The target was a NIPSNAP protein from Bradyrhizobium.

Target sequence: MAIVQFTRFKSDKPEEMIKTAKQAKAIFEKHGAEFLRLSRFHTGMWAGEFLISTRYSSWEVYGKVQEALAKDEAFTKLYANTATFAELKGRNIAVGIDL

Starting antibody Fv, numbered sequentially along each chain: VH: EVQLVQSGAEVKKPGSSVKVSCKASGGTFNDYIYSWVRQAPGQGLEWMGVIIPIYGTTNYAQKFQGRVTITADESTSTAYMELSSLRSEDTAVYYCARSDSEFLALLYWGQGTLVTVSS VL: NFMLTQPHSVSESPGKTVTISCTRSSGVIFPQYLQWYQQRPGSAPTTVIYEAYFRPSGVPDRFSGSIDSSSNSASLTISGLKTEDEADYYCQSPDSSKKYAVFGGGTKLTVL

In silico complex, binder last:
Amino acid sequence: MAIVQFTRFKSDKPEEMIKTAKQAKAIFEKHGAEFLRLSRFHTGMWAGEFLISTRYSSWEVYGKVQEALAKDEAFTKLYANTATFAELKGRNIAVGIDL
Amino acid sequence: EVQLVQSGAEVKKPGSSVKVSCKASGGTFNDYIYSWVRQAPGQGLEWMGVIIPIYGTTNYAQKFQGRVTITADESTSTAYMELSSLRSEDTAVYYCARSDSEFLALLYWGQGTLVTVSS
Amino acid sequence: NFMLTQPHSVSESPGKTVTISCTRSSGVIFPQYLQWYQQRPGSAPTTVIYEAYFRPSGVPDRFSGSIDSSSNSASLTISGLKTEDEADYYCQSPDSSKKYAVFGGGTKLTVL
């Protein structure tokens, strides 16, 4: 059962968001995430905000990736740096439903 | 604008129960998660439990298991905490707090409700 | 199942910098699960740092957070101390199951 984590950021520095997302993608996928994608909301009450989507094949993989990130110095530094130019607006998890 | 407005102060006798309300505004009630935290006079913050209203799921701190009941009423956008078998040690300010997920901070706090248990 | 240990009190002069520590007794401290709350006397808590590093809107940038993985600890740093910073400060994170919240014991900051 697939797990997708959504993280919303507000920032007036899109070049920094893109640079950060590229580095985050490499780190997350190295630890076993299926992907990390960066999107920007085009419409709605969140228009202009950035969305980072990370996908995991199971809750077990999600847990292992989270533990690995906590010990990854490159991630820790990257996350701390993100706070200097972006505001975290929310984080949610979606659980896939087979159709 | 997010606001959590709690019911007023209460004075209770040992052995009775208290039910504190927390009316939420700002967003759709069932999209969020509501926790209850208490603080005895001169003491730190103590987490009591949480409700996830969309699923009706609750988790209680072991210390309060069997004495606390947390409920939610979507129609009134109100969360409730009921603590039974009150003792003098339950004298505290009781706070409700909202988060957007169980992983995010308790970002919004109610004003607090003083519950005094006196013999 | 774990404790978050904070110093009971810290003090420092206006304009200076103070750091408040929060050490997790077992398990790994995760930036995404670490919060700091400020509680002024007679007031409800407010969030000053969430997910170890992020400030909610309205919190001054002189408040910052950090993680030291080697000591399994988090820190809240307040630079340019002002008298209004005098408050109790609590760290908080969920337990390993993510079902329960754990608060540190709190630190009283005095600005002399």
């Amino acid at each position: 059962m697939a797990i997708v984590q959504f993280t919303r950021f507000k920032s007036d520095k899109p070049e920094e968001m893109i640079k950060t997302a590229k580095q985050a993608k490499a780190i997350f996928e190295k630890h076993g995430a299926e992907f990390l994608r960066l999107s920007r909301f085009h419409t709605g009450m969140w228009a202009g905000e950035f969305l980072i989507s990370t996908r995991y094949s199971s809750w077990e993989v999600y847990g292992k990736v989270q533990e690995a990130l906590a010990k990854d110095e490159a991630f820790t530094k990257l996350y701390a740096n993100t706070a200097t130019f972006a505001e975290l607006k929310g984080r949610n998890i979606a659980v896939g439903i087979d159709l | 604008e997010v606001q959590l407005v709690q019911s007023g102060a209460e004075v209770k006798k040992p052995g009775s129960s208290v039910k504190v309300s927390c009316k939420a505004s700002g967003g759709t009630f069932n999209d969020y998660i509501y926790s209850w935290v208490r603080q005895a006079p001169g003491q730190g913050l103590e987490w009591m439990g949480v409700i996830i209203p969309i699923y009706g799921t609750t988790n209680y701190a072991q210390k309060f298991q069997g004495r606390v009941t947390i409920t939610a009423d979507e129609s009134t956008s109100t969360a409730y905490m009921e603590l039974s078998s009150l003792r003098s040690e339950d004298t505290a300010v009781y706070y409700c707090a909202r988060s957007d997920s169980e992983f995010l901070a308790l970002l919004y706090w109610g004003q607090g409700t003083l519950v005094t248990v006196s013999s | 199942n774990f404790m978050l240990t904070q110093p009971h009190s810290v003090s420092e002069s206006p304009g200076k910098t103070v750091t408040i520590s929060c050490t997790r007794s077992s398990g790994v401290i995760f930036p995404q699960y670490l919060q700091w709350y400020q509680q002024r006397p007679g007031s409800a808590p407010t969030t000053v740092i969430y997910e170890a590093y992020f400030r909610p809107s309205g919190v001054p940038d002189r408040f910052s957070g950090s993680i030291d993985s080697s000591s399994n600890s988090a820190s809240l740093t307040i630079s340019g101390l002002k008298t209004e910073d005098e408050a109790d400060y609590y760290c908080q994170s969920p337990d390993s199951s993510k079902k329960y919240a754990v608060f540190g014991g709190g630190t009283k900051l005095t600005v002399l």

All structures and binding outcomes here came from computational prediction, not from measurement.

Round 1 changed S to I at light position 96, and the predicted association with the target seemed to hold. The serine, in CDR-L3, had no consistent contact, and isoleucine only grazed target Y62, probably burying too little surface to matter. The starting design remained the parent, the design on which the next edit was made.

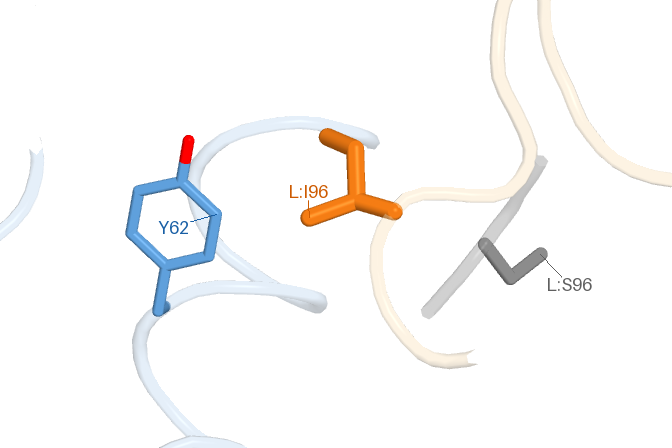
S to I at light position 96 near target Y62, with the old side chain gray, the new one orange and target residues blue. Here and below, any dashes link polar atoms that lie close in one sampled model; only those that persist from model to model count as bonds in the text.

The short version for round 2, F to R at light position 30: likely worse binding. In CDR-L1, the phenylalanine had rested against Q66 and A70 on a target helix. With arginine, no reliable pose emerged, so a preference for a nonpolar ring could only be inferred. The edit was dropped.

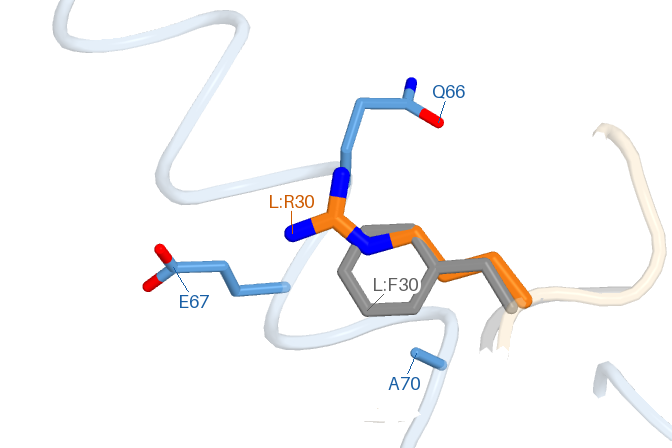
F to R at light position 30, with target Q66, E67 and A70.

Round 3, L to E at heavy position 104, was predicted to leave binding unchanged. The CDR-H3 leucine had made no stable contact, and glutamate merely brushed target R91 without forming a salt bridge. Light V28 gained contact with target K71, while light Q32 lost its packing against target Y79 and R91. The parent stayed.

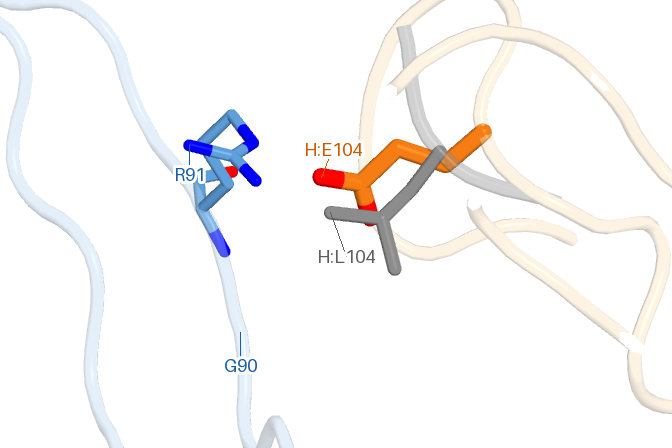
L to E at heavy position 104, with target G90 and R91.

In round 4, the complex bearing Y to F at light position 53 was likely far tighter than the parent's. Both rings, in CDR-L2, lay against target Y79 and A80. Elsewhere, heavy E102 reached target I93, light V28 reached target K71, and light Y33 formed a hydrogen bond to target Q66.

The edit removed only a hydroxyl, a group that is costly to shield from water without a bonding partner. That may have explained the gain, although the new distant contacts could also have contributed. This design became the parent.

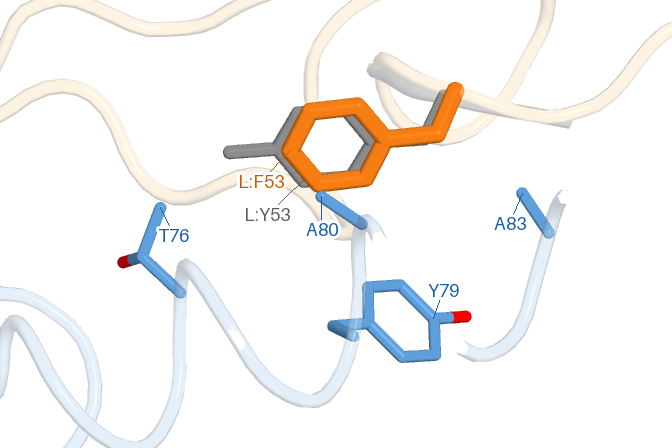
Y to F at light position 53, with target T76, Y79, A80 and A83.

Round 5 changed F to Q at light position 30: likely a poorer binder than the parent. The ring had by now settled against target L69, A70 and F75, whereas glutamine kept only A70. Heavy E102 and light Q32 also lost packing. A polar amide seemed a poor match for this hydrophobic patch, and phenylalanine stayed.

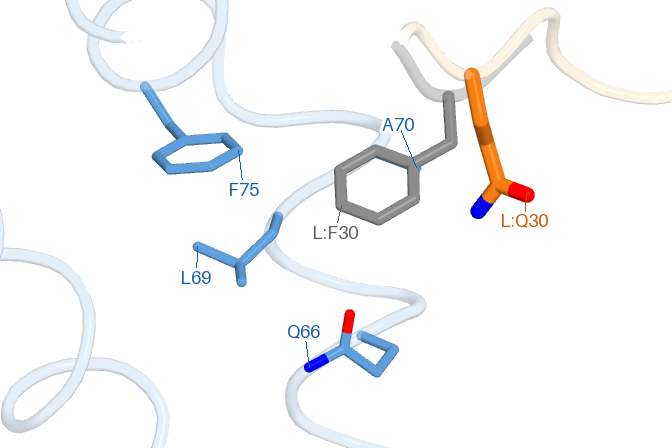
F to Q at light position 30, with target Q66, L69, A70 and F75.

With Q to G at light position 32 in round 6, the modelled association seemed to hold. The CDR-L1 glutamine had leaned on target Y79 and R91. Glycine gave up both, and heavy E102 lost target I93, suggesting that these contacts contributed little. The parent was retained.

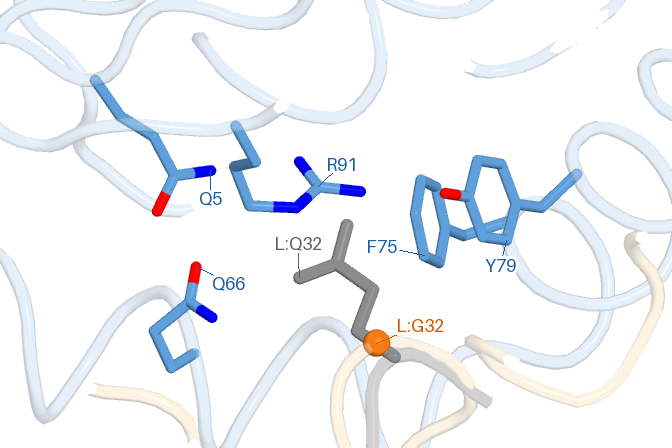
Q to G at light position 32, with target Q5, Q66, F75, Y79 and R91.

The verdict on round 7, Q to D at light position 32, was likely worse binding. Aspartate kept target R91, without a salt bridge, but lost Y79. Heavy E102 and F103 lost their packing against target I93 and R91, respectively, and light Y33 switched its hydrogen bond from target Q66 to Y62.

Heavy S101 gained a hydrogen bond to the target R91 backbone, and light F30 reached target E67, but these did not compensate. Partly burying an unpaired carboxylate may have cost more than having no side chain at all. The edit was discarded.

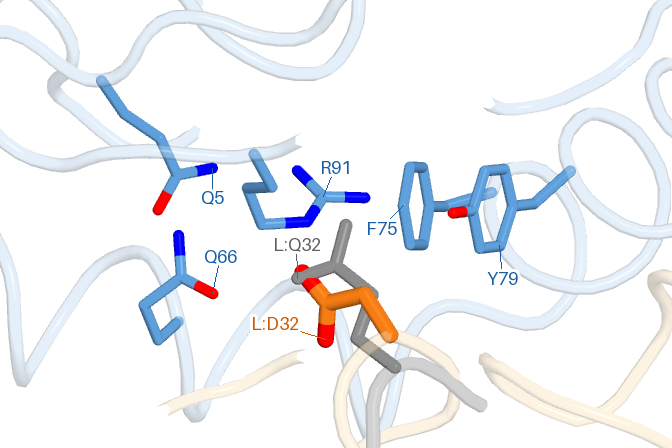
Q to D at light position 32, with target Q5, Q66, F75, Y79 and R91.

Round 8, P to S at light position 31, was predicted to strengthen binding. Proline had sat against target Y79, while serine only skimmed target F75 and Y79, so the contacts did not explain the gain. Releasing proline's backbone constraint may have let CDR-L1 settle more comfortably. Light S31 joined light F53 in the new parent.

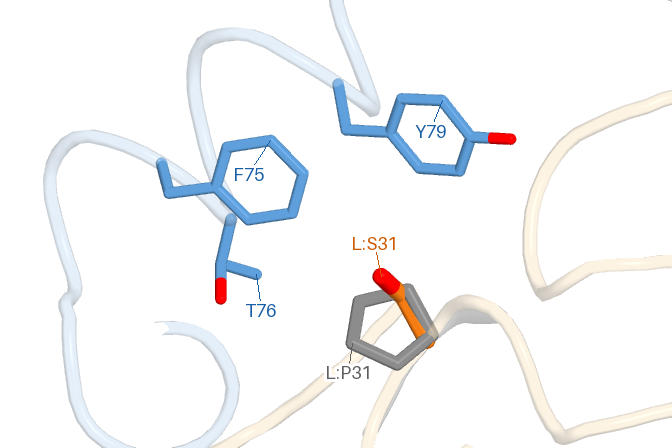
P to S at light position 31, with target F75, T76 and Y79.

In round 9, the complex bearing F to Y at light position 53 was likely far looser than the parent's. Tyrosine still met target Y79 and A80, and light S31 even gained packing against Y79. This reversal of round 4 again implicated the hydroxyl, now with a different CDR-L1 sequence. Phenylalanine was kept.

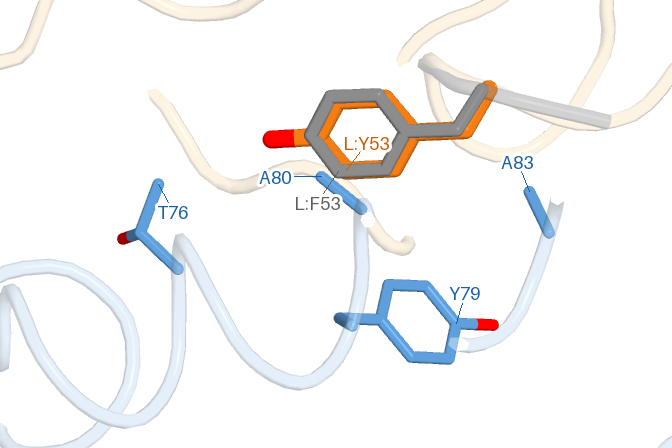
F to Y at light position 53, with target T76, Y79, A80 and A83.

Round 10 changed Q to I at light position 32: likely on par with the parent. Isoleucine touched target Y79 and R91 as glutamine had, while light Y33 lost its hydrogen bond to target Q66. The glutamine's amide appeared dispensable, but the edit was not carried forward.

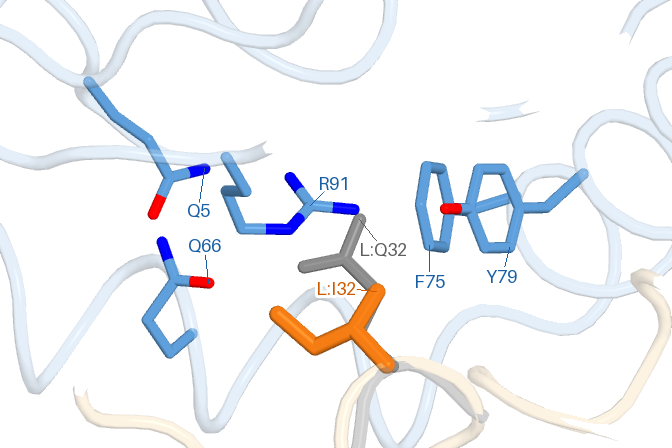
Q to I at light position 32, with target Q5, Q66, F75, Y79 and R91.

With E to R at heavy position 102 in round 11, the predicted association seemed undisturbed. The CDR-H3 glutamate had only grazed target I93. Arginine lay along target strand residues G90, R91 and N92, but brought its positive charge near target R8. Added packing and repulsion may have cancelled, and the parent stayed.

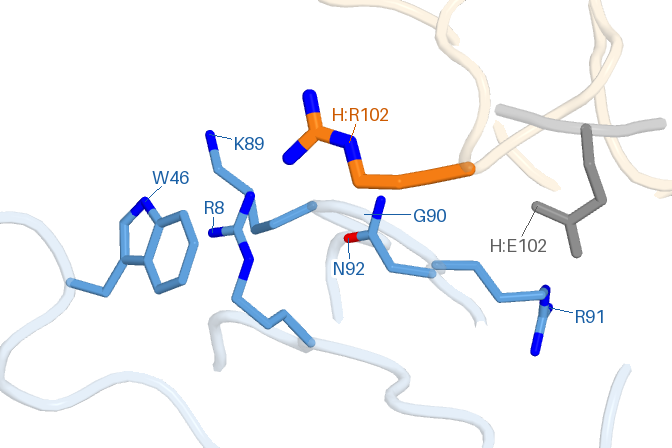
E to R at heavy position 102, with target R8, G90, R91 and N92 among the residues shown.

The short version for round 12, Q to R at light position 32: likely no change in binding. Arginine preserved the packing against target Y79 and R91 and hydrogen-bonded to target Q66. Perhaps offsetting this, it put a like charge beside R91, while heavy F103 lost contact with that residue and light Y33 lost its own bond to Q66. Glutamine remained.

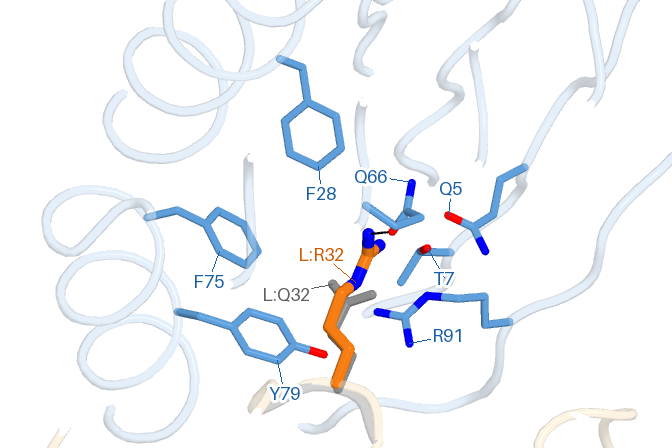
Q to R at light position 32, with target Q66, F75, Y79 and R91 among the residues shown.

Round 13, F to W at light position 53, was predicted to weaken binding greatly. Tryptophan kept target Y79 and A80 and added A83, but light I67, in the framework, lost target T76. The larger ring touched more of the helix yet may have disturbed the surrounding fit. The edit was dropped.

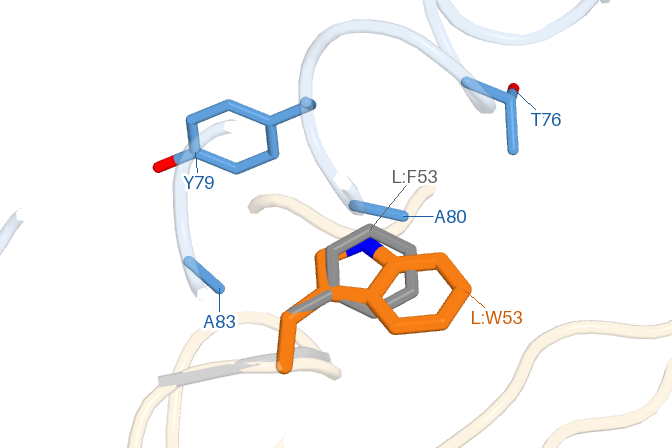
F to W at light position 53, with target T76, Y79, A80 and A83.

In round 14, the complex bearing F to L at light position 53 was likely much looser than the parent's. Leucine retained target Y79 and A80, and light S31 gained packing against Y79, but light F54 lost target T82 and light I67 lost target T76. Taken with tyrosine and tryptophan, this suggested a site suited to a flat, nonpolar ring of phenylalanine's size. The parent was unchanged.

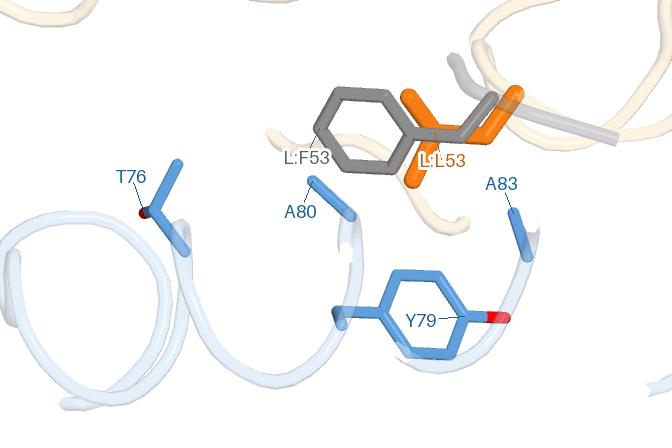
F to L at light position 53, with target T76, Y79, A80 and A83.

Round 15 changed E to D at heavy position 102: likely as good a binder as the parent. Both acids made only glancing contact with target I93, so shortening the side chain apparently had little to disrupt. Glutamate stayed.

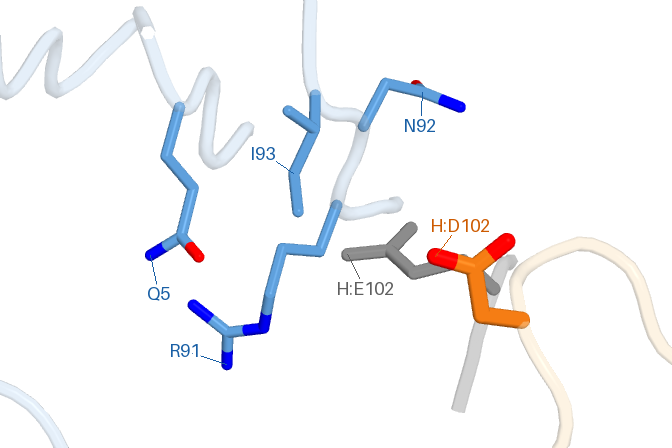
E to D at heavy position 102, with target Q5, R91, N92 and I93.

With F to D at heavy position 103 in round 16, the modelled association seemed to improve. The phenylalanine had rested on target R91, whereas aspartate found no lasting partner. Its CDR-H3 neighbours did, however. Heavy S101 hydrogen-bonded to the target R91 backbone, and heavy E102 bonded to target Q5 and paired backbone to backbone with R91. Light Y33 lost its bond to target Q66.

Replacing the bulky ring probably let the loop align with the target strand, making the benefit indirect. This design became the parent.

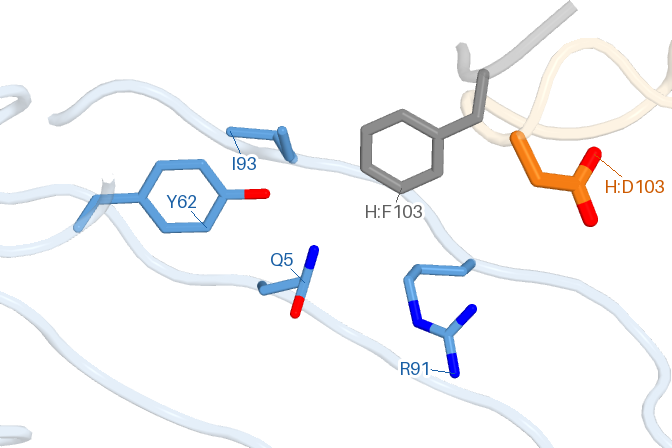
F to D at heavy position 103, with target Q5, Y62, R91 and I93.

The verdict on round 17, E to D at heavy position 102 in this new parent, was likely no change in binding. Glutamate had made the two new hydrogen bonds and packed along target R91, N92 and I93. Aspartate only brushed target Q5, Y62, R91 and I93, and heavy S101 traded its hydrogen bond to R91 for packing. Light Y33 regained its bond to target Q66, but the contacts did not fully explain the tolerance. The edit was not kept.

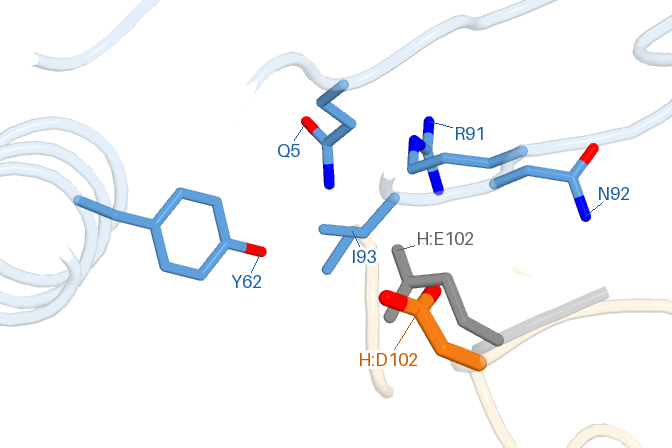
E to D at heavy position 102, with target Q5, Y62, R91, N92 and I93.

The best design came from round 16 and was predicted to bind far better than the start. It carried Y to F at light position 53, P to S at light position 31 and F to D at heavy position 103.

Final sequence: VH: EVQLVQSGAEVKKPGSSVKVSCKASGGTFNDYIYSWVRQAPGQGLEWMGVIIPIYGTTNYAQKFQGRVTITADESTSTAYMELSSLRSEDTAVYYCARSDSEDLALLYWGQGTLVTVSS VL: NFMLTQPHSVSESPGKTVTISCTRSSGVIFSQYLQWYQQRPGSAPTTVIYEAFFRPSGVPDRFSGSIDSSSNSASLTISGLKTEDEADYYCQSPDSSKKYAVFGGGTKLTVL

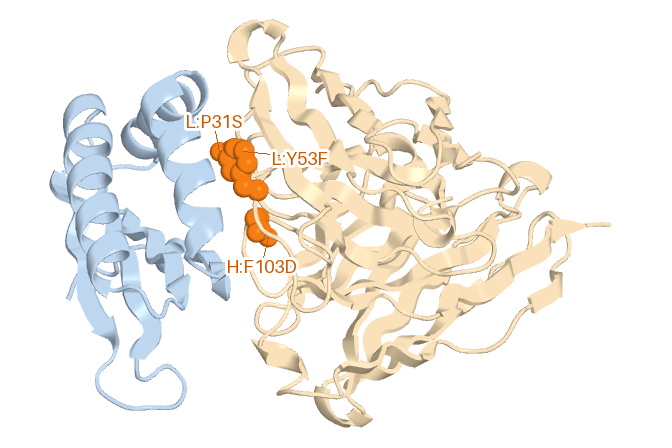
The final complex, with the target pale blue, the binder pale orange and the side chains that differ from the start as orange spheres.

Against this target, the predictions favored nonpolar rings on the helical surface: light F53 against target Y79 and A80, and light F30 against target L69, A70 and F75. Nearby, light F54 covered target F9, Y79, T82, A83 and L88, light Y50 hydrogen-bonded to the target L88 backbone, and light E51 bonded to target Y79 and formed a salt bridge with R91. These three were never edited, so their importance was inferred from contacts alone.

Along the target strand around R91, the predictions favored hydrogen bonds from heavy S101 and E102, with aspartate rather than phenylalanine at heavy 103, although heavy 102 tolerated substitution. They also preferred serine to proline at light 31, while light 32 accepted glutamine, glycine, isoleucine or arginine. The choices to avoid were tyrosine, tryptophan or leucine at light 53, arginine or glutamine at light 30, and aspartate at light 32.